Mutations in a nanobody designed against a bacterial cupin domain protein

The target is a bacterial (S)-ureidoglycine aminohydrolase cupin domain-containing protein.

Target sequence: MPTVNDITVQKPTEREITHCQTWPIWTCGVSEFEWEYTQTEKCLIIEGRVTISDNPDSGQTVSFGPGDFVVLPDRLKCFWKVTEPVKKHYNFQ

Starting nanobody, numbered sequentially like the target: QVQLVESGGGLVQAGGSLRLSCAASGRLFRSLDIGWFRQAPGKERDIVAAISALDGSTYYADSVKGRFTISRDNAKNTVYLQMNSLKPEDTAVYYCNANQPGYPFDLGPFSWGQGTQVTVSS

Folding the sequences together gives this model.
């Protein structure tokens, strides 16, 4: 089963940035919620800040913010914490 | 896996009321934006109302504003659509669907169910 350690956070190439511009936009205010993935999600973060943990009380986390290219794997069960309002391009694989 | 089940439809005279239920199982209910949709024969499925998981904010299509109320009961894992002052043009199959907060409902992990028929007679 995937964990937050299987989330990848990278700086995208110019080609990736250009490709991501074709993807729809998601926005989300300051909030917290649980989620379970049934498809891999790729994201280019434009604004905001997110910390993701395996569950609400887990010490293991991954954080990302503006300019990051993020891959959230299929079957990941996680807890999202949006600490600054997010704007991102997203695509489900 | 989260499953959504619609219920509460029926036959009612114009001016009447019905309450529809969208029941979800599983721990993800509190994280779901939930929307009600309807489809009349030969028409596309249109959004009727929605409720945000995060702040409880609501959306209503213009055709139902002031007559329909969407609400959420987290203890029962259920979202309701209270439909008042029903009109014959509200006749349709009503469906619910859901997604992560802020994502389009038609991109979500849930298949459309069979829905619940609402028929409003004149």
């Amino acid at each position: 089963m995937p964990t937050v350690n299987d989330i990848t956070v990278q700086k995208p190439t110019e080609r990736e940035i250009t490709h991501c511009q074709t993807w729809p936009i998601w926005t989300c205010g300051v909030s917290e919620f649980e989620w379970e993935y049934t498809q891999t999600e790729k994201c280019l973060i434009i604004e905001g800040r997110v910390t993701i943990s395996d569950n609400p009380d887990s010490g293991q986390t991954v954080s990302f913010g503006p300019g990051d290219f993020v891959v959230l794997p299929d079957r990941l069960k996680c807890f999202w914490k949006v600490t600054e309002p997010v704007k991102k391009h997203y695509n489900f694989q | 896996q989260v499953q959504l089940v619609e219920s509460g439809g029926g036959l009612v005279q114009a001016g009447g009321s019905l309450r529809l239920s969208c029941a979800a199982s599983g721990r993800l209910f509190r994280s779901l934006d939930i929307g009600w949709f309807r489809q009349a024969p030969g028409k596309e499925r249109d959004i009727v109302a929605a409720i945000s998981a995060l702040d409880g904010s609501t959306y209503y299509a213009d055709s139902v504003k002031g007559r329909f109320t969407i609400s959420r009961d987290n203890a029962k894992n259920t979202v309701y659509l209270q439909m008042n002052s029903l009109k014959p043009e509200d006749t349709a199959v009503y469906y619910c669907n859901a997604n992560q907060p802020g994502y389009p409902f038609d991109l979500g992990p849930f298949s459309w169910g069979q829905g619940t028929q609402v028929t409003v007679s004149s």

All structures and binding effects described here come from prediction rather than measurement.

Step 1. In the Pro109→Leu/Phe110→Tyr variant, recognition of the target is predicted to be better. Within the binder's CDR3, Pro109 rests against target Thr38, whereas leucine meets Gln39. Phe110 has no stable contact, and tyrosine only grazes target Trp35. Binder Leu107 also gains packing against target Phe92, suggesting that the loop settles differently. Neither mutation can be credited alone, and both enter the parent sequence.

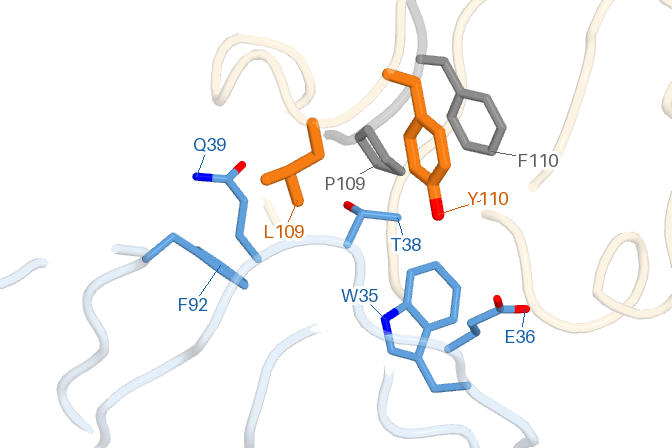
Pro109→Leu/Phe110→Tyr near target Trp35, Thr38, Gln39 and Phe92, with old side chains in gray, new ones in orange and target residues in blue. In every panel, a dashed line is a polar contact in that particular model; the text follows the consensus of the predictions, so the two can differ.

Step 2. Ser31→Gln sharply worsens predicted affinity. In the parent sequence, this CDR1 serine hydrogen-bonds to the backbone of target Glu34 and touches Trp35. The variant cannot be placed on the target with confidence. A residue so close to the target's backbone may have little room for a longer side chain.

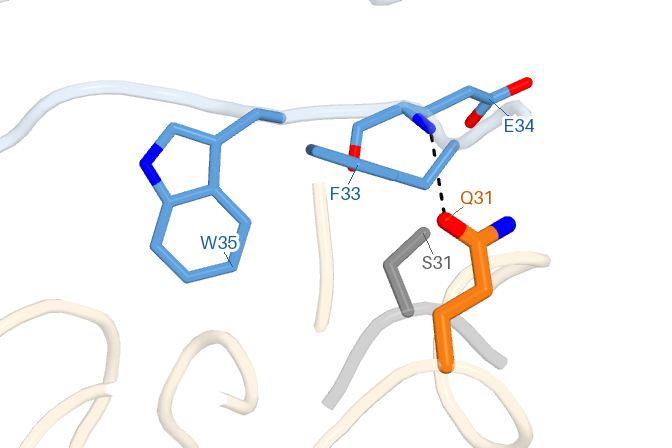
Ser31→Gln beside target Phe33, Glu34 and Trp35.

Step 3. For Tyr103→Ile, the computed effect on binding is unfavorable. This CDR3 tyrosine lies against target Trp26, Glu41, Tyr90 and Phe92 and forms hydrogen bonds with Glu41 and Lys88. Isoleucine keeps the three aromatic neighbors but has no hydroxyl for the charged pair, and binder Gln100 also loses its hydrogen bond to target Trp35. Hydrophobic contact alone appears to meet only part of this site's needs.

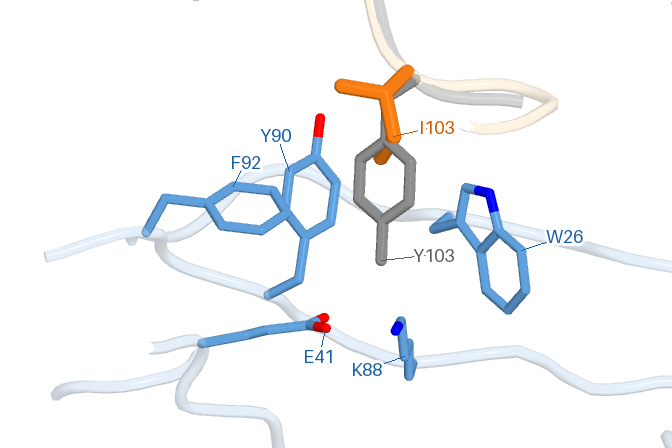
Tyr103→Ile among target Trp26, Glu41, Lys88, Tyr90 and Phe92.

Step 4. For the binder carrying Leu28→Arg/Leu109→Arg, modelled association is strongly disfavored relative to the parent sequence. Leu28 in CDR1 covers target Glu34, Trp35 and Glu36, while Leu109 contacts Gln39. With both replaced, no reliable binding mode emerges. The nearby glutamates might seem to invite arginine, but the loss of nonpolar packing at either position could outweigh that attraction.

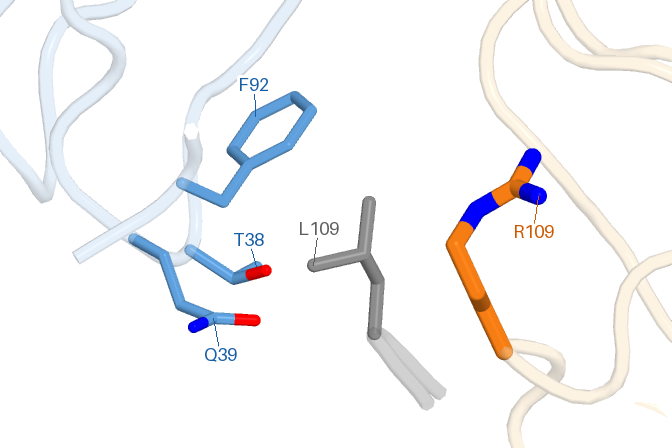
Leu109→Arg, overlaid on the parent's pose, near target Thr38, Gln39 and Phe92.

Step 5. With Gly102→Leu installed, the nanobody is expected to be a far inferior binder. The CDR3 glycine only brushes target Trp26, and the leucine variant has no dependable placement. Glycine sits between two contact residues, binder Pro101 and Tyr103, and may supply a backbone shape or a close fit that leucine cannot.

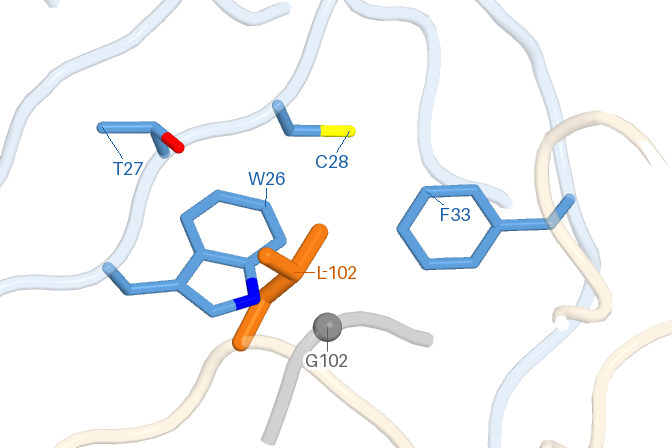
Gly102→Leu, overlaid on the parent's pose, near target Trp26, Thr27, Cys28 and Phe33.

Step 6. Predicted binding by the Gln100→Pro variant surpasses that of the parent sequence. The CDR3 glutamine both packs against and hydrogen-bonds to target Trp35, and proline keeps only the packing. Binder Ser31 shifts its packing from target Trp35 to Phe33 and Glu34, and the backbone of binder Leu109 gains a hydrogen bond to target Thr38. Proline plausibly stiffens the loop in a suitable shape, more than repaying the lost bond. It is carried forward.

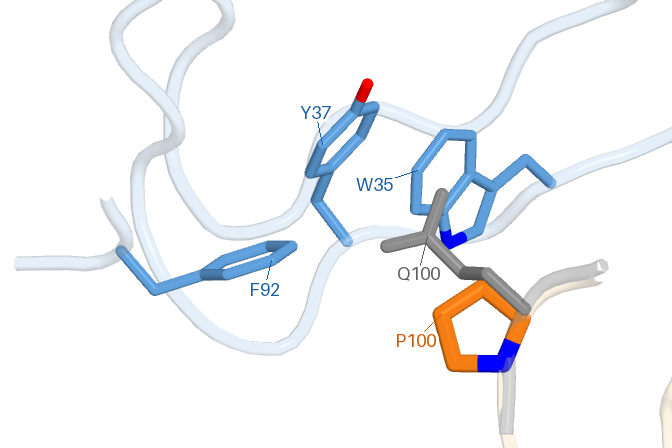
Gln100→Pro near target Trp35, Tyr37 and Phe92.

Step 7. In the Pro101→Phe variant, predicted recognition of the target is poorer. Phenylalanine preserves this CDR3 proline's backbone hydrogen bond to target Trp26 and its contact with Phe33, and adds packing against Trp26 and Cys28. However, binder Ser31 no longer packs against target Phe33 and Glu34, and binder Leu54 leaves Phe33. The larger ring seems to gain its contacts at the expense of the other two loops.

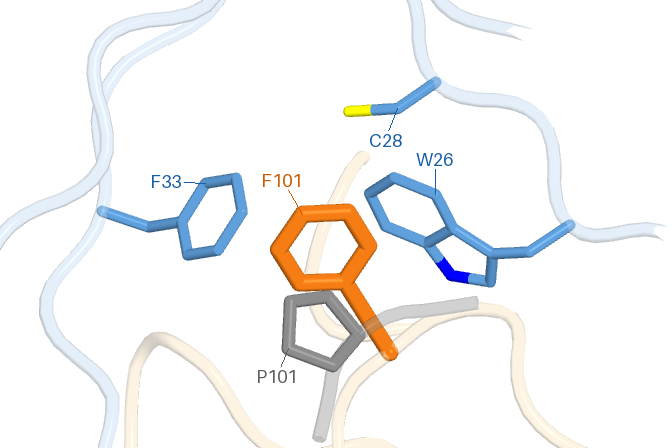
Pro101→Phe beside target Trp26, Cys28 and Phe33.

Step 8. Tyr103→Ile/Leu109→Phe greatly lowers computed affinity, and the complex is no longer modelled with confidence. The pair removes the hydroxyl that bonds to target Glu41 and Lys88, along with a leucine that now lies against target Gln39 and Phe92. Isoleucine alone is milder in step 3, so phenylalanine may add to the cost, although the parent sequence has changed since then.

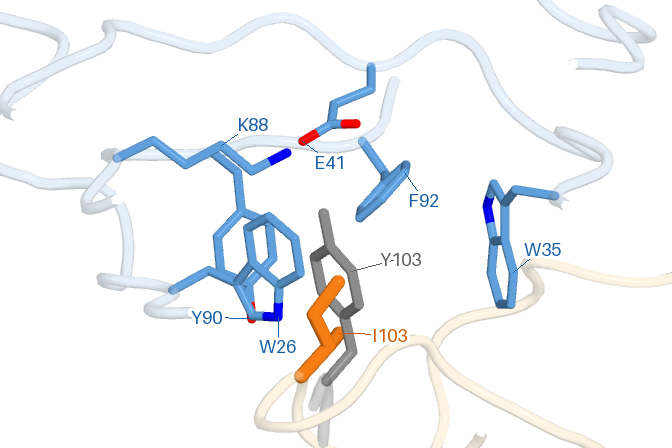
Tyr103→Ile with target Trp26, Trp35, Glu41, Lys88, Tyr90 and Phe92.

Step 9. The predicted effect of Tyr110→Thr on binding is favorable. In the current parent sequence, the tyrosine hydrogen-bonds to the backbone of target Glu36 and rests on Thr38. Threonine gives up both and makes only marginal contact with Trp35, but the backbone of binder Gly108 gains a hydrogen bond to target Gln39. The smaller side chain may let this end of CDR3 seat more comfortably. Thr110 is retained.

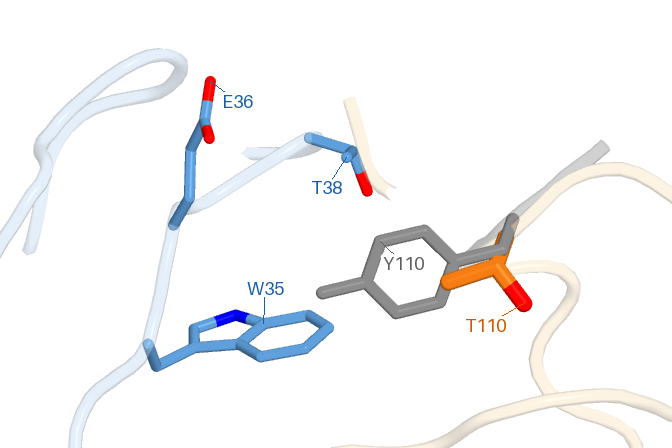
Tyr110→Thr near target Trp35, Glu36 and Thr38.

Step 10. For the binder carrying Ser31→His, association is predicted to be much less favorable than for the parent sequence. Like serine, histidine packs against target Phe33 and Glu34 and hydrogen-bonds to the Glu34 backbone, so the contacts do not explain the decline. Together with step 2, the result suggests a preference for a small residue.

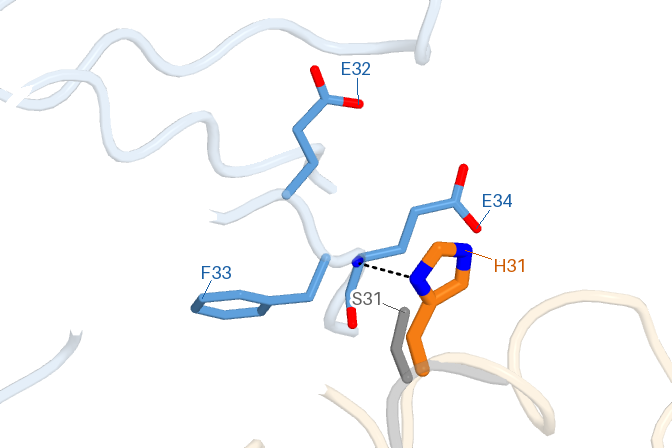
Ser31→His beside target Glu32, Phe33 and Glu34.

Step 11. With Leu54→His installed, the model gives a markedly inferior binder. This CDR2 leucine lies against the target's Ser31 and Phe33, whereas histidine merely skims the target's Val30 and Ser31. Binder Leu109 and Thr110 pick up contacts with target Trp35, but binder Gly108 loses its bond to target Gln39. A polar ring is probably a poor substitute for aliphatic packing against Phe33.

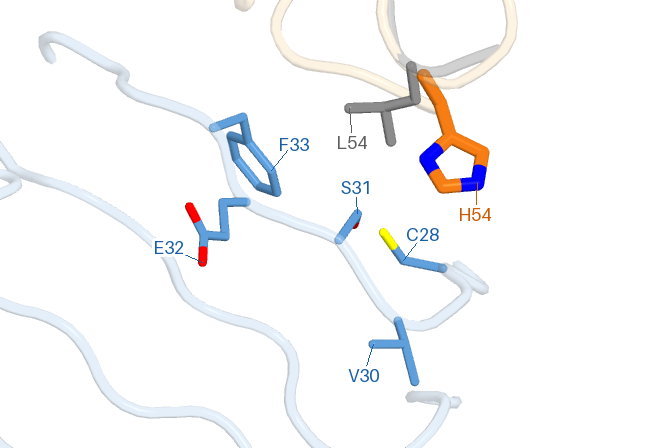
Leu54→His near target Cys28, Val30, Ser31, Glu32 and Phe33.

Step 12. Computed binding by the Pro101→Val/Tyr103→Arg variant trails far behind that of the parent sequence, and its position on the target is uncertain. Valine lacks the ring constraint of the proline that contacts target Trp26 and Phe33. Arginine could in principle pair with target Glu41, but would also bring positive charge toward Lys88 and remove an aromatic ring from an aromatic site. The two effects cannot be separated.

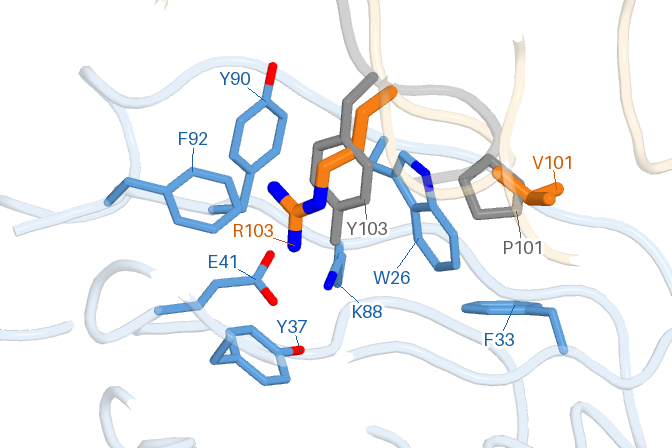
Pro101→Val/Tyr103→Arg, overlaid on the parent's pose, among target Trp26, Phe33, Glu41, Lys88, Tyr90 and Phe92.

Step 13. In the Leu28→Asn/Gly108→Gln variant, recognition is predicted to be far poorer, with no well-defined complex. Asparagine puts a short polar group where leucine covers target Glu34 and Trp35. Glutamine restricts a flexible CDR3 position whose backbone bonds to target Gln39. Either mutation, or both, could be responsible.

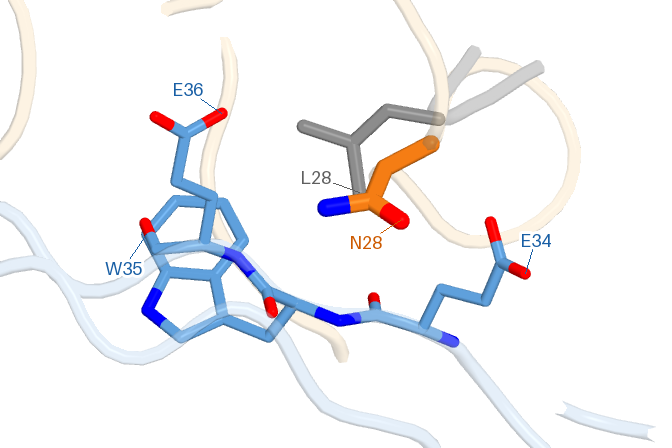
Leu28→Asn, overlaid on the parent's pose, beside target Glu34, Trp35 and Glu36.

Step 14. Leu109→Tyr causes a large fall in predicted affinity. Leucine packs against target Gln39 and Phe92, with its backbone bonded to Thr38, while tyrosine abandons all three for Trp35. Binder Ser31 and Pro101 also gain contact with target Trp35, but binder Arg27 loses its packing against target Glu34, as does binder Ser31 against Phe33 and Glu34. The site seems unable to take the larger side chain without rearranging, consistent with steps 4 and 8.

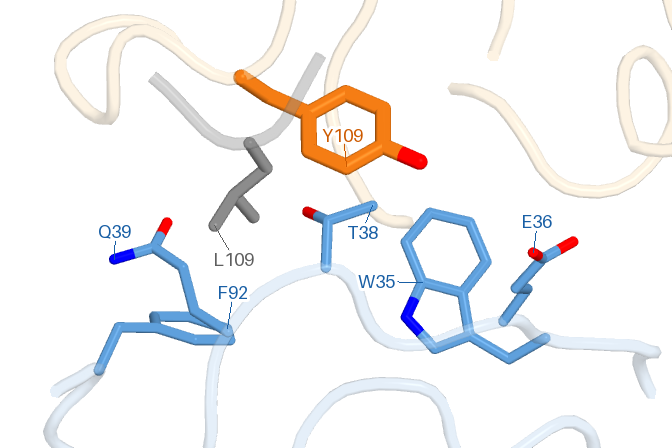
Leu109→Tyr near target Trp35, Glu36, Thr38, Gln39 and Phe92.

Step 15. For Leu28→Pro/Leu32→Lys, the computed effect on binding is highly unfavorable. Both CDR1 leucines pack against target Trp35. Lysine keeps that contact, but proline holds neither Trp35 nor Glu34. Binder Arg27 loses its packing against target Glu34 and approaches the like charge of target Lys77. CDR1 appears to be displaced, though neither mutation is tested alone.

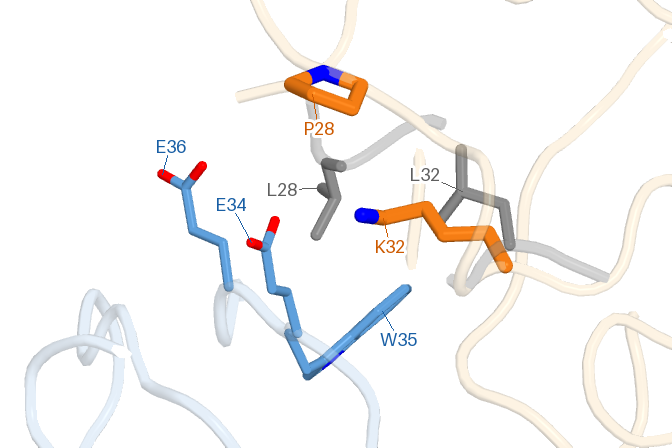
Leu28→Pro/Leu32→Lys beside target Glu34, Trp35 and Glu36.

Step 16. For the binder carrying Leu54→Gln, predicted association is heavily disfavored relative to the parent sequence. Glutamine leaves the target's Ser31 and Phe33 and only lightly touches Thr27, Cys28 and Gly29. Binder Leu28 moves from target Trp35 to Phe33 and Phe79, and binder Arg27 loses its salt bridge to target Glu34. As with histidine, a polar residue here seems to unsettle contacts well beyond CDR2.

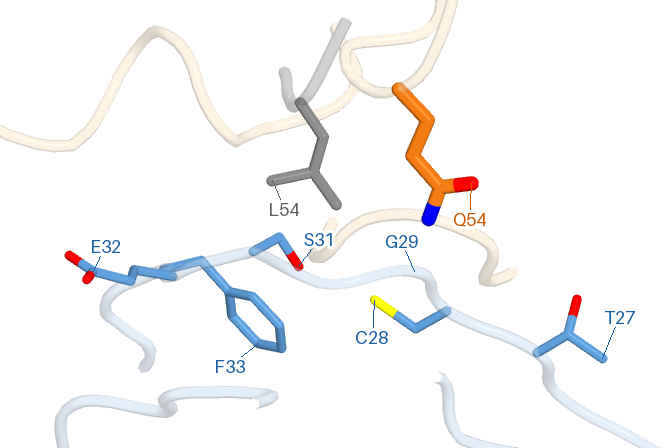
Leu54→Gln near target Thr27, Cys28, Gly29, Ser31, Glu32 and Phe33.

The best design overall is that of step 9, which differs from the start by Gln100→Pro/Pro109→Leu/Phe110→Thr. Its interface is modelled with confidence, and it is predicted to bind far better than the starting nanobody.

Final sequence: QVQLVESGGGLVQAGGSLRLSCAASGRLFRSLDIGWFRQAPGKERDIVAAISALDGSTYYADSVKGRFTISRDNAKNTVYLQMNSLKPEDTAVYYCNANPPGYPFDLGLTSWGQGTQVTVSS

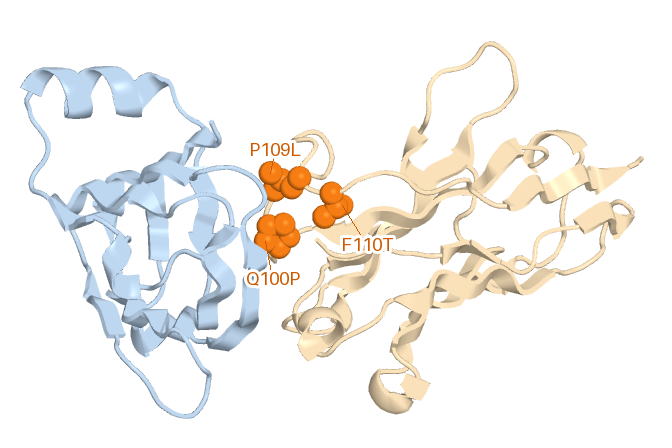
The whole final complex, with the target in pale blue, the binder in pale orange and side chains that differ from the start as orange spheres.

The predictions favor a binder that covers the target's exposed aromatic residues while hydrogen-bonding to its backbone. Along the target strand containing Phe33, Glu34 and Trp35, they favor a small serine at binder position 31, a nonpolar leucine at 54 and proline at 100. Binder Arg27 supplies a salt bridge to target Glu34, and Leu28 and Leu32 cover Trp35, although these leucines are only replaced in double mutants.

In CDR3, the favored arrangement has a compact proline at 101, glycine at 102 and tyrosine at 103, whose ring meets target Trp26, Tyr90 and Phe92 and whose hydroxyl reaches Glu41 and Lys88. Binder Leu107 and Leu109 pack against target Phe92, the backbones of Gly108 and Leu109 bond to target Gln39 and Thr38, and threonine is preferred to tyrosine at 110.

The predictions disfavor greater bulk at binder positions 31, 101, 102 and 109, polar replacements at 54, and loss of the tyrosine at 103. They favor mutations that let all three loops sit on the target together, even at the cost of a local contact.